A nanobody against a phage BON domain-containing protein

A methionine sat on a helix of our target, offering its long, flexible, sulfur-bearing side chain to the binder. The target was a BON domain-containing protein, possibly a single domain of it, from an uncultured Caudovirales phage. Every structure and binding verdict here was computed, and none was tested by experiment.

The target sequence: MLAKRYALINADGVVVNCIVGALTPQQEQMILAAENSINGATQILGVEADTAMWIGGSYTDGAFIAPPAPEPLPEPLPEVITEPEI

The starting nanobody, numbered sequentially along its chain: QVQLQESGGGLVQAGGSLRLSCAGSGRTLSPLFMAWFRQAPGKEREFVSSIFWDDGLTVYRDSVKGRFTIARDNAANAVYLQMNSLKPEDTAVYYCAALSRNAPFDYWGQGTQVTVSS

Computed backbone of the complex, before any changes:
């Protein structure tokens, strides 16, 4: 049996994290509390290792839904002028 | 009182490795678990990995499993995050945190910057 996976899902039904572990119910609640404090997760859901799920996707009506295609990022700006030039 | 300090961040090329360290001082501890989080610019802080203190069980964000390894050093009362096969999307400030039995959570370090260039 493969390692268990978990989805962390916020109140809007958005998957905010996907983790791998073999948690007891008490450890699930401890992880959920930590994630809640950071990203607002309200549900931790154990799934089979091969379940398709996506951070940024949704969990709706018992199913994971992939997020929309990523919006194109803005053209990269020069972030920090640390690039050496000749 | 636990005070956490991260170290080991830096600039690395994609495919490279870094090892982050987090040490507590003023140890009274028995945290319930210690964890690494990260925050990229313009994004919310996200969980990366944790280790439970009682049984040593480790947990990983799905996207880092197999690349990152969390471990604790019993002698040094420290946790480490070995990060291999780094990708540009791993670029973030990495924070160490501990959840304690004795107090509200929120023992956090100051953060250490990890930058992965392509």
């Amino acid at each position: 049996m493969l390692a268990k996976r978990y989805a962390l899902i916020n109140a809007d039904g958005v998957v905010v994290n996907c983790i791998v572990g073999a948690l007891t119910p008490q450890q699930e609640q401890m992880i959920l509390a930590a994630e809640n404090s950071i990203n607002g997760a309200t549900q931790i859901l154990g799934v089979e290792a091969d379940t398709a799920m996506w951070i940024g996707g949704s969990y709706t009506d018992g199913a994971f839904i992939a997020p929309p295609a990523p919006e194109p990022l803005p053209e990269p700006l020069p972030e920090v002028i640390t690039e050496p030039e000749i | 009182q636990v005070q956490l300090q991260e170290s080991g961040g830096g600039l690395v090329q994609a495919g490279g490795s870094l090892r982050l360290s987090c040490a507590g001082s003023g140890r009274t501890l028995s945290p319930l678990f210690m964890a690494w989080f990260r925050q990229a610019p313009g994004k919310e802080r996200e969980f990366v990995s944790s280790i439970f203190w009682d049984d040593g069980l480790t947990v990983y964000r799905d996207s880092v499993k197999g690349r990152f390894t969390i471990a604790r050093d019993n002698a040094a009362n420290a946790v480490y995050l070995q990060m291999n096969s780094l990708k540009p999307e791993d670029t973030a400030v990495y924070y160490c945190a501990a959840l304690s039995r004795n107090a509200p959570f929120d023992y956090w370090g100051q953060g250490t910057q990890v930058t992965v260039s392509s």

That methionine was M30. The nanobody's L32 and F33, in CDR1, leaned on it, while F52 in CDR2 covered target L23, Q27, M30 and I31, and D55 hydrogen-bonded to Q27. Framework residues met the rest of the helix and a neighboring stretch of strand. Each mutant was built on, and compared with, the best design so far, which we'll call the reference.

We began with F33->L and F52->L, and predicted affinity turned out far lower. No reliable pose emerged. Both aromatic rings had rested on target M30, and the smaller leucines may have covered the helix too poorly.

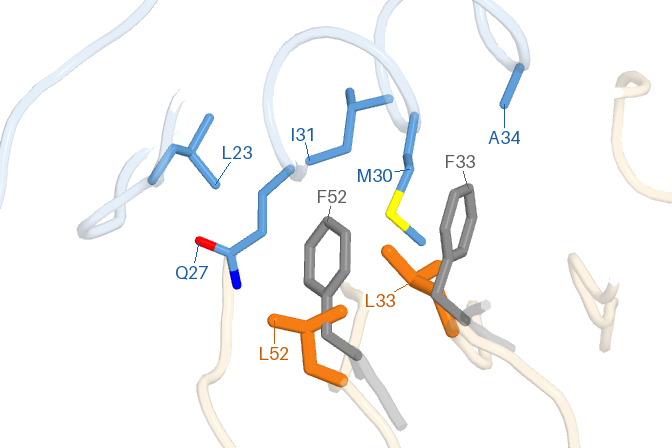
F33->L and F52->L near target Q27, M30 and I31, with old side chains gray, new ones orange and target residues blue. Only one of the repeated predictions is pictured each time, with dashes for its possible hydrogen bonds; the discussion ignores those that don't recur across predictions.

In the presence of L32->M, D55->Y and V59->I, predicted binding appeared greatly diminished. The model could not place the nanobody with confidence. Losing the carboxylate that bonded to target Q27 was one possible cause, but the residues against M30 and I19 had changed too.

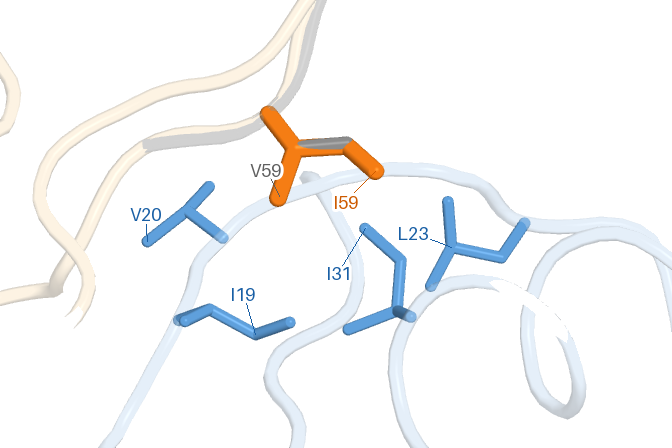
V59->I near target I19 and I31, with the mutant laid onto the earlier pose.

For V59->F with F105->L in CDR3, the computed effect was strongly unfavorable, again without a dependable pose. V59 had sat against target I19, where a ring may have been too bulky, whereas F105 had only grazed S37.

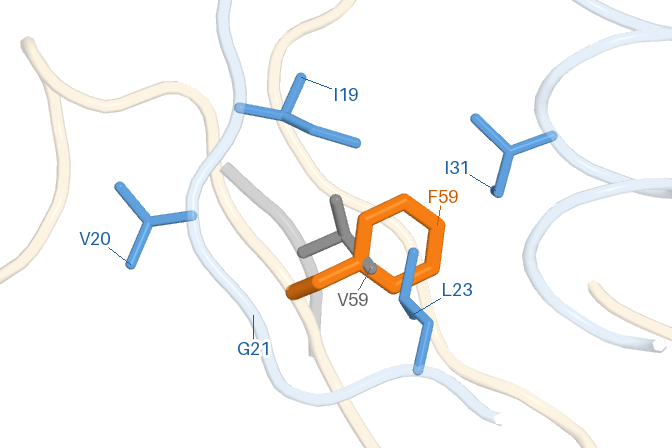
V59->F near target I19, L23 and I31.

Following F33->M and the CDR2 mutation L57->T, predicted affinity came out higher. Position 33 moved its contact from target M30 to I31, which V59 now reached too. L57 had only brushed A22, L23 and Q27, but threonine settled against Q27, plausibly a better match for that polar residue. Both mutations entered the reference.

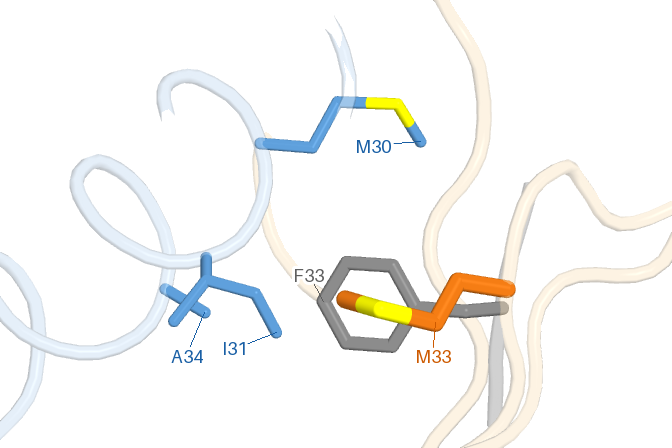
F33->M beside target M30, I31 and A34.

With S50->G, F52->M and T57->K, all in CDR2, modelled binding appeared much weaker. Glycine gave up a faint touch on target I31. Yet methionine kept the ring's partners, and lysine retained Q27 and added a hydrogen bond to the A22 backbone. The contacts did not explain the loss.

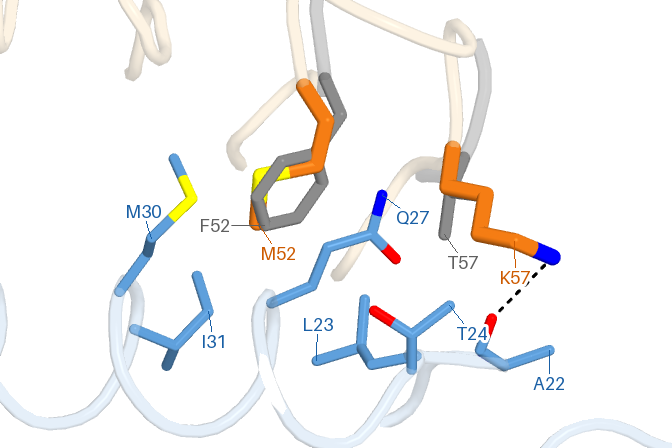
F52->M and T57->K near target A22, Q27, M30 and I31.

The combination F52->R, T57->I and F105->V was predicted to be highly unfavorable and gave no trustworthy pose. The old residues had covered target Q27, M30, I31 and A34. A charged arginine facing that largely hydrophobic surface was a likely problem, though not an isolated one.

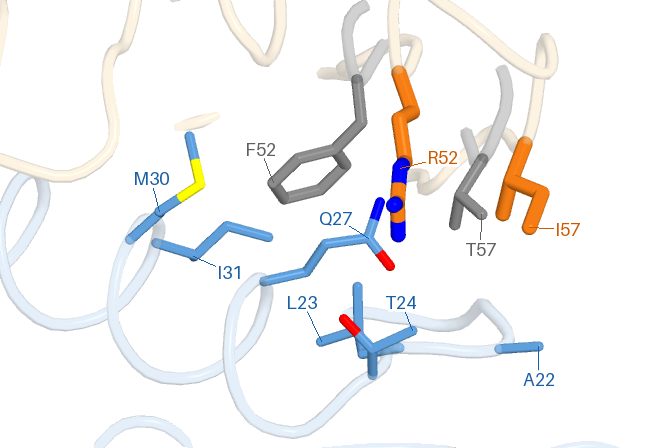
F52->R and T57->I near target Q27, M30 and I31.

After F52->L, D55->E and T57->R, computed affinity fell steeply. The binding pose became uncertain. All the original residues had met target Q27, so shrinking one and lengthening the others may have spoiled the fit around it.

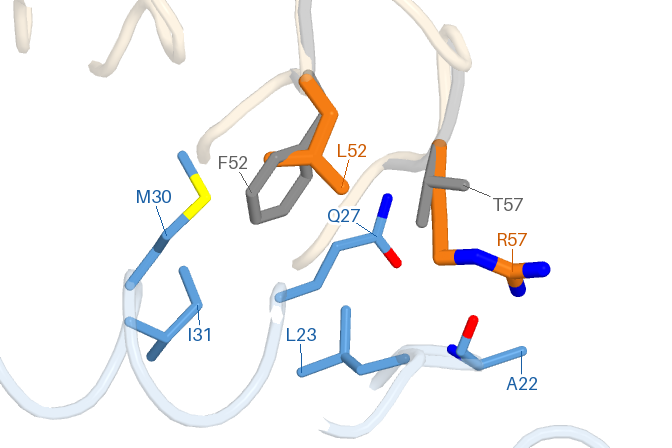
F52->L and T57->R around target Q27, with the mutant laid onto the earlier pose.

In the presence of D54->E in CDR2 and N102->G in CDR3, predicted binding appeared essentially unaffected. D54 had merely skimmed target Q27, and glutamate made no lasting contact, nor did either residue at 102. We kept the reference.

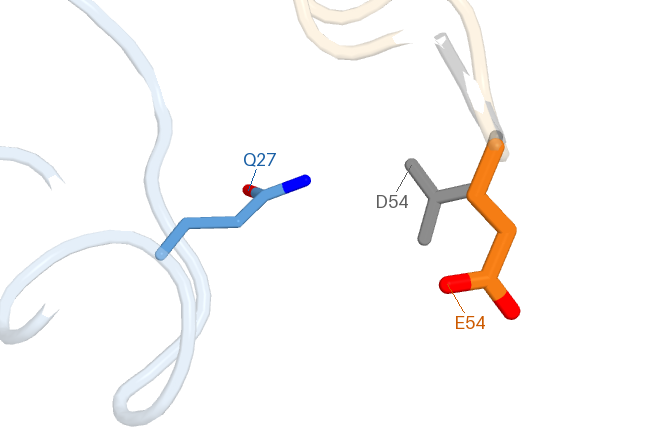
D54->E near target Q27.

For L99->D in CDR3, paired with N102->G, the modelled effect was about neutral. Aspartate nearly let go of target M30, and 102 stayed clear of the target. The binder's M33 picked up M30, perhaps compensating. Neither mutation was retained.

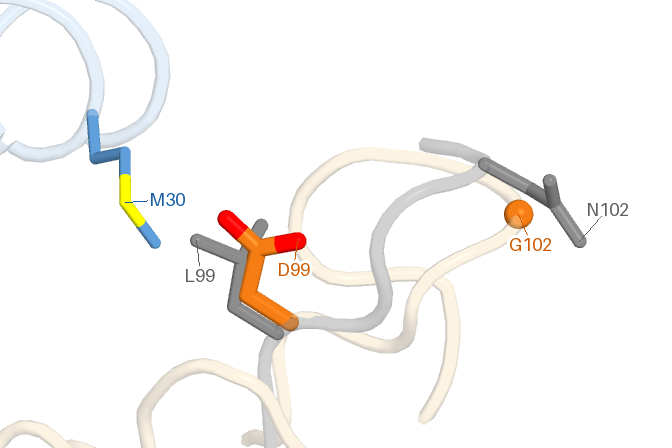
L99->D and N102->G, shown with target M30.

Predicted affinity following D54->E, S100->T and F105->L turned out higher. Neither E54 nor T100, in CDR3, held on to the target, and leucine lay against A34 as phenylalanine had. The smaller side chain may have suited that spot, but the contacts gave no clear reason. All three mutations were carried forward.

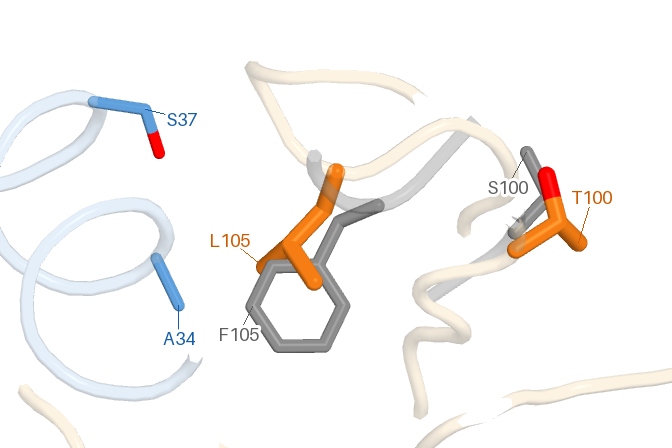
F105->L and S100->T near target A34 and S37.

With T57->L and L105->F, both returns to starting residues, modelled binding appeared sharply reduced. Position 57 left target Q27 for A22 and L23, F52 also reached L23, and 105 stayed on A34. This suggested that T57, L105 or both had contributed to the earlier gains.

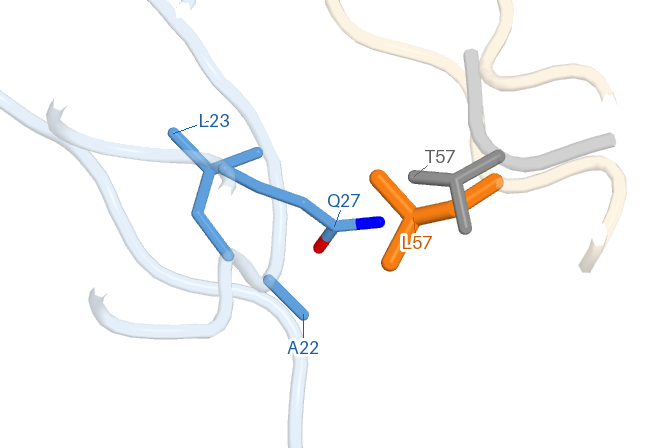
T57->L among target A22, L23 and Q27.

The computed effect of V59->L with L105->N was very unfavorable. Leucine at 59 added target L23 to I19 and I31, and F52 touched L23 as well. But polar asparagine lost A34, and framework R45 came off I38, so the far end of the helix seemed to have loosened.

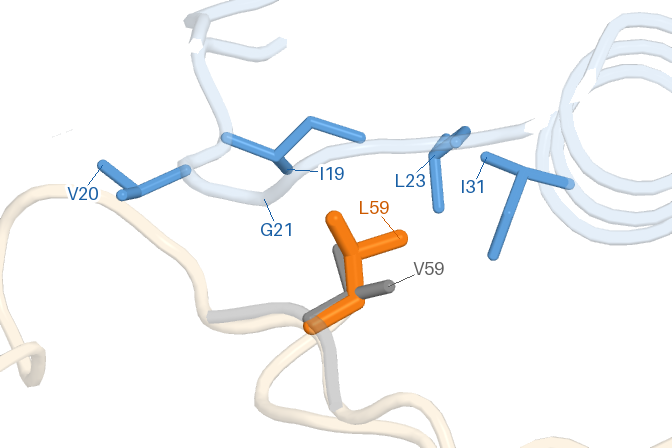
V59->L near target I19, L23 and I31.

Following F52->L, D55->Y and L99->I, expected affinity was far lower, and no convincing pose was found. The ring over target Q27, M30 and I31 and the carboxylate bonded to Q27 had been removed together, while L99's contact with M30 was also disturbed, so we could not apportion blame.

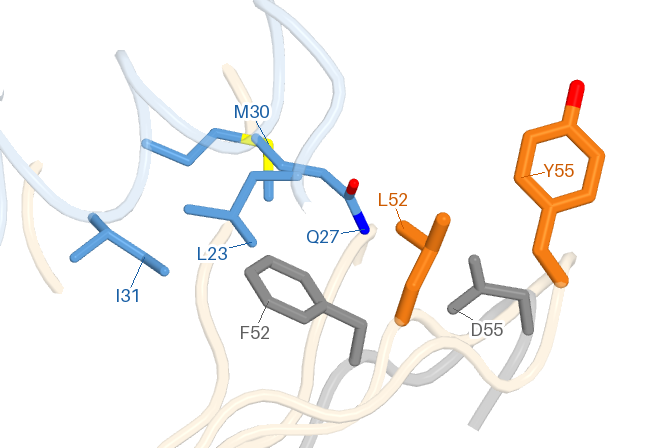
F52->L and D55->Y near target Q27, M30 and I31.

In the presence of D55->F and T57->L, predicted binding appeared much diminished. Phenylalanine could not replace the hydrogen bond to target Q27, and leucine only grazed A22 and Q27. F52 gained L23, but M33 lost I31 and L99 lost M30. Polar partners for Q27 may have helped position the neighboring loops.

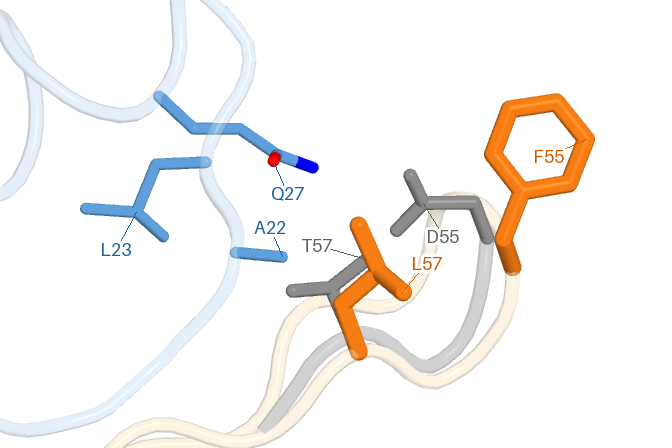
D55->F and T57->L near target A22, L23 and Q27.

For L32->T in CDR1 with A103->P in CDR3, the predicted effect was favorable. Threonine kept the contact with target M30, proline dropped a faint one with A33, and M33 lost I31. The contacts offered no explanation, though proline may have stiffened the loop. This mutant became the reference.

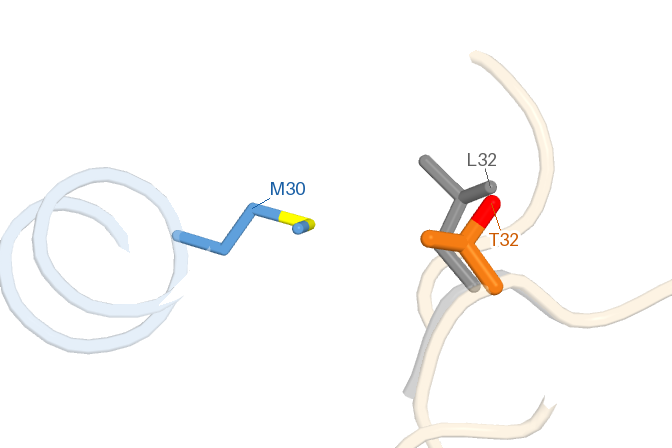
L32->T beside target M30.

After V59->F and the CDR3 mutation P104->W, computed affinity turned out far lower, with no credible pose. Valine had by then nestled against target I19, G21 and L23, and proline against A33 and S37. Either large ring could have crowded its spot.

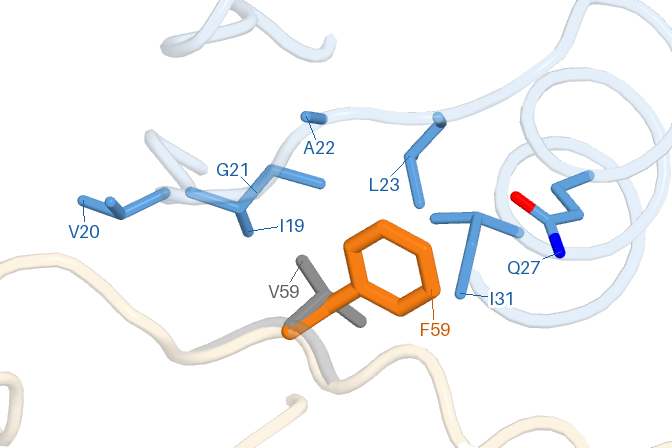
V59->F near target I19, G21 and L23, with the mutant laid onto the earlier pose.

The best design therefore carried L32->T, F33->M, D54->E, L57->T, S100->T, A103->P and F105->L. Its modelled interface was confident, and its predicted binding was far better than at the start.

Its sequence: QVQLQESGGGLVQAGGSLRLSCAGSGRTLSPTMMAWFRQAPGKEREFVSSIFWEDGTTVYRDSVKGRFTIARDNAANAVYLQMNSLKPEDTAVYYCAALTRNPPLDYWGQGTQVTVSS

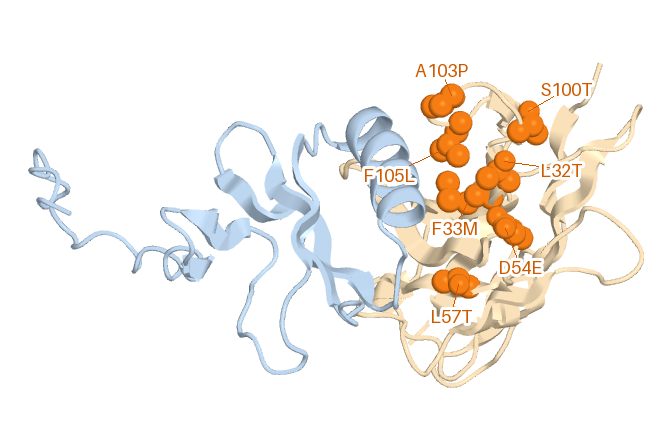
The final complex, with the target pale blue, the nanobody pale orange and side chains that differ from the start as orange spheres.

So what did this target want? The predictions favored hydrophobic cover along its helix: an aromatic F52 over Q27, M30 and I31, with T32 and L99 also at M30, though an aspartate at 99 was tolerated. Compact P104 suited A33 and S37, and aliphatic L105 suited A34. Around Q27 they favored short polar side chains, D55 for the hydrogen bond and T57 alongside, and against I19 a small valine at 59.

The framework, never mutated, supplied the rest. F47 lay on target I19, I31 and E35, and F37, R45 and W108 gathered around I38. Y60 and D62 paired backbones with V20 and C18, K65 rested on V20, R61 hydrogen-bonded to N17, and D62 formed a salt bridge with R5.

The predictions argued against replacing F52 or D55, enlarging V59, or putting a longer side chain in place of T57. Every mutant that did so fared far worse, although each carried other mutations too, so these remained patterns rather than isolated effects.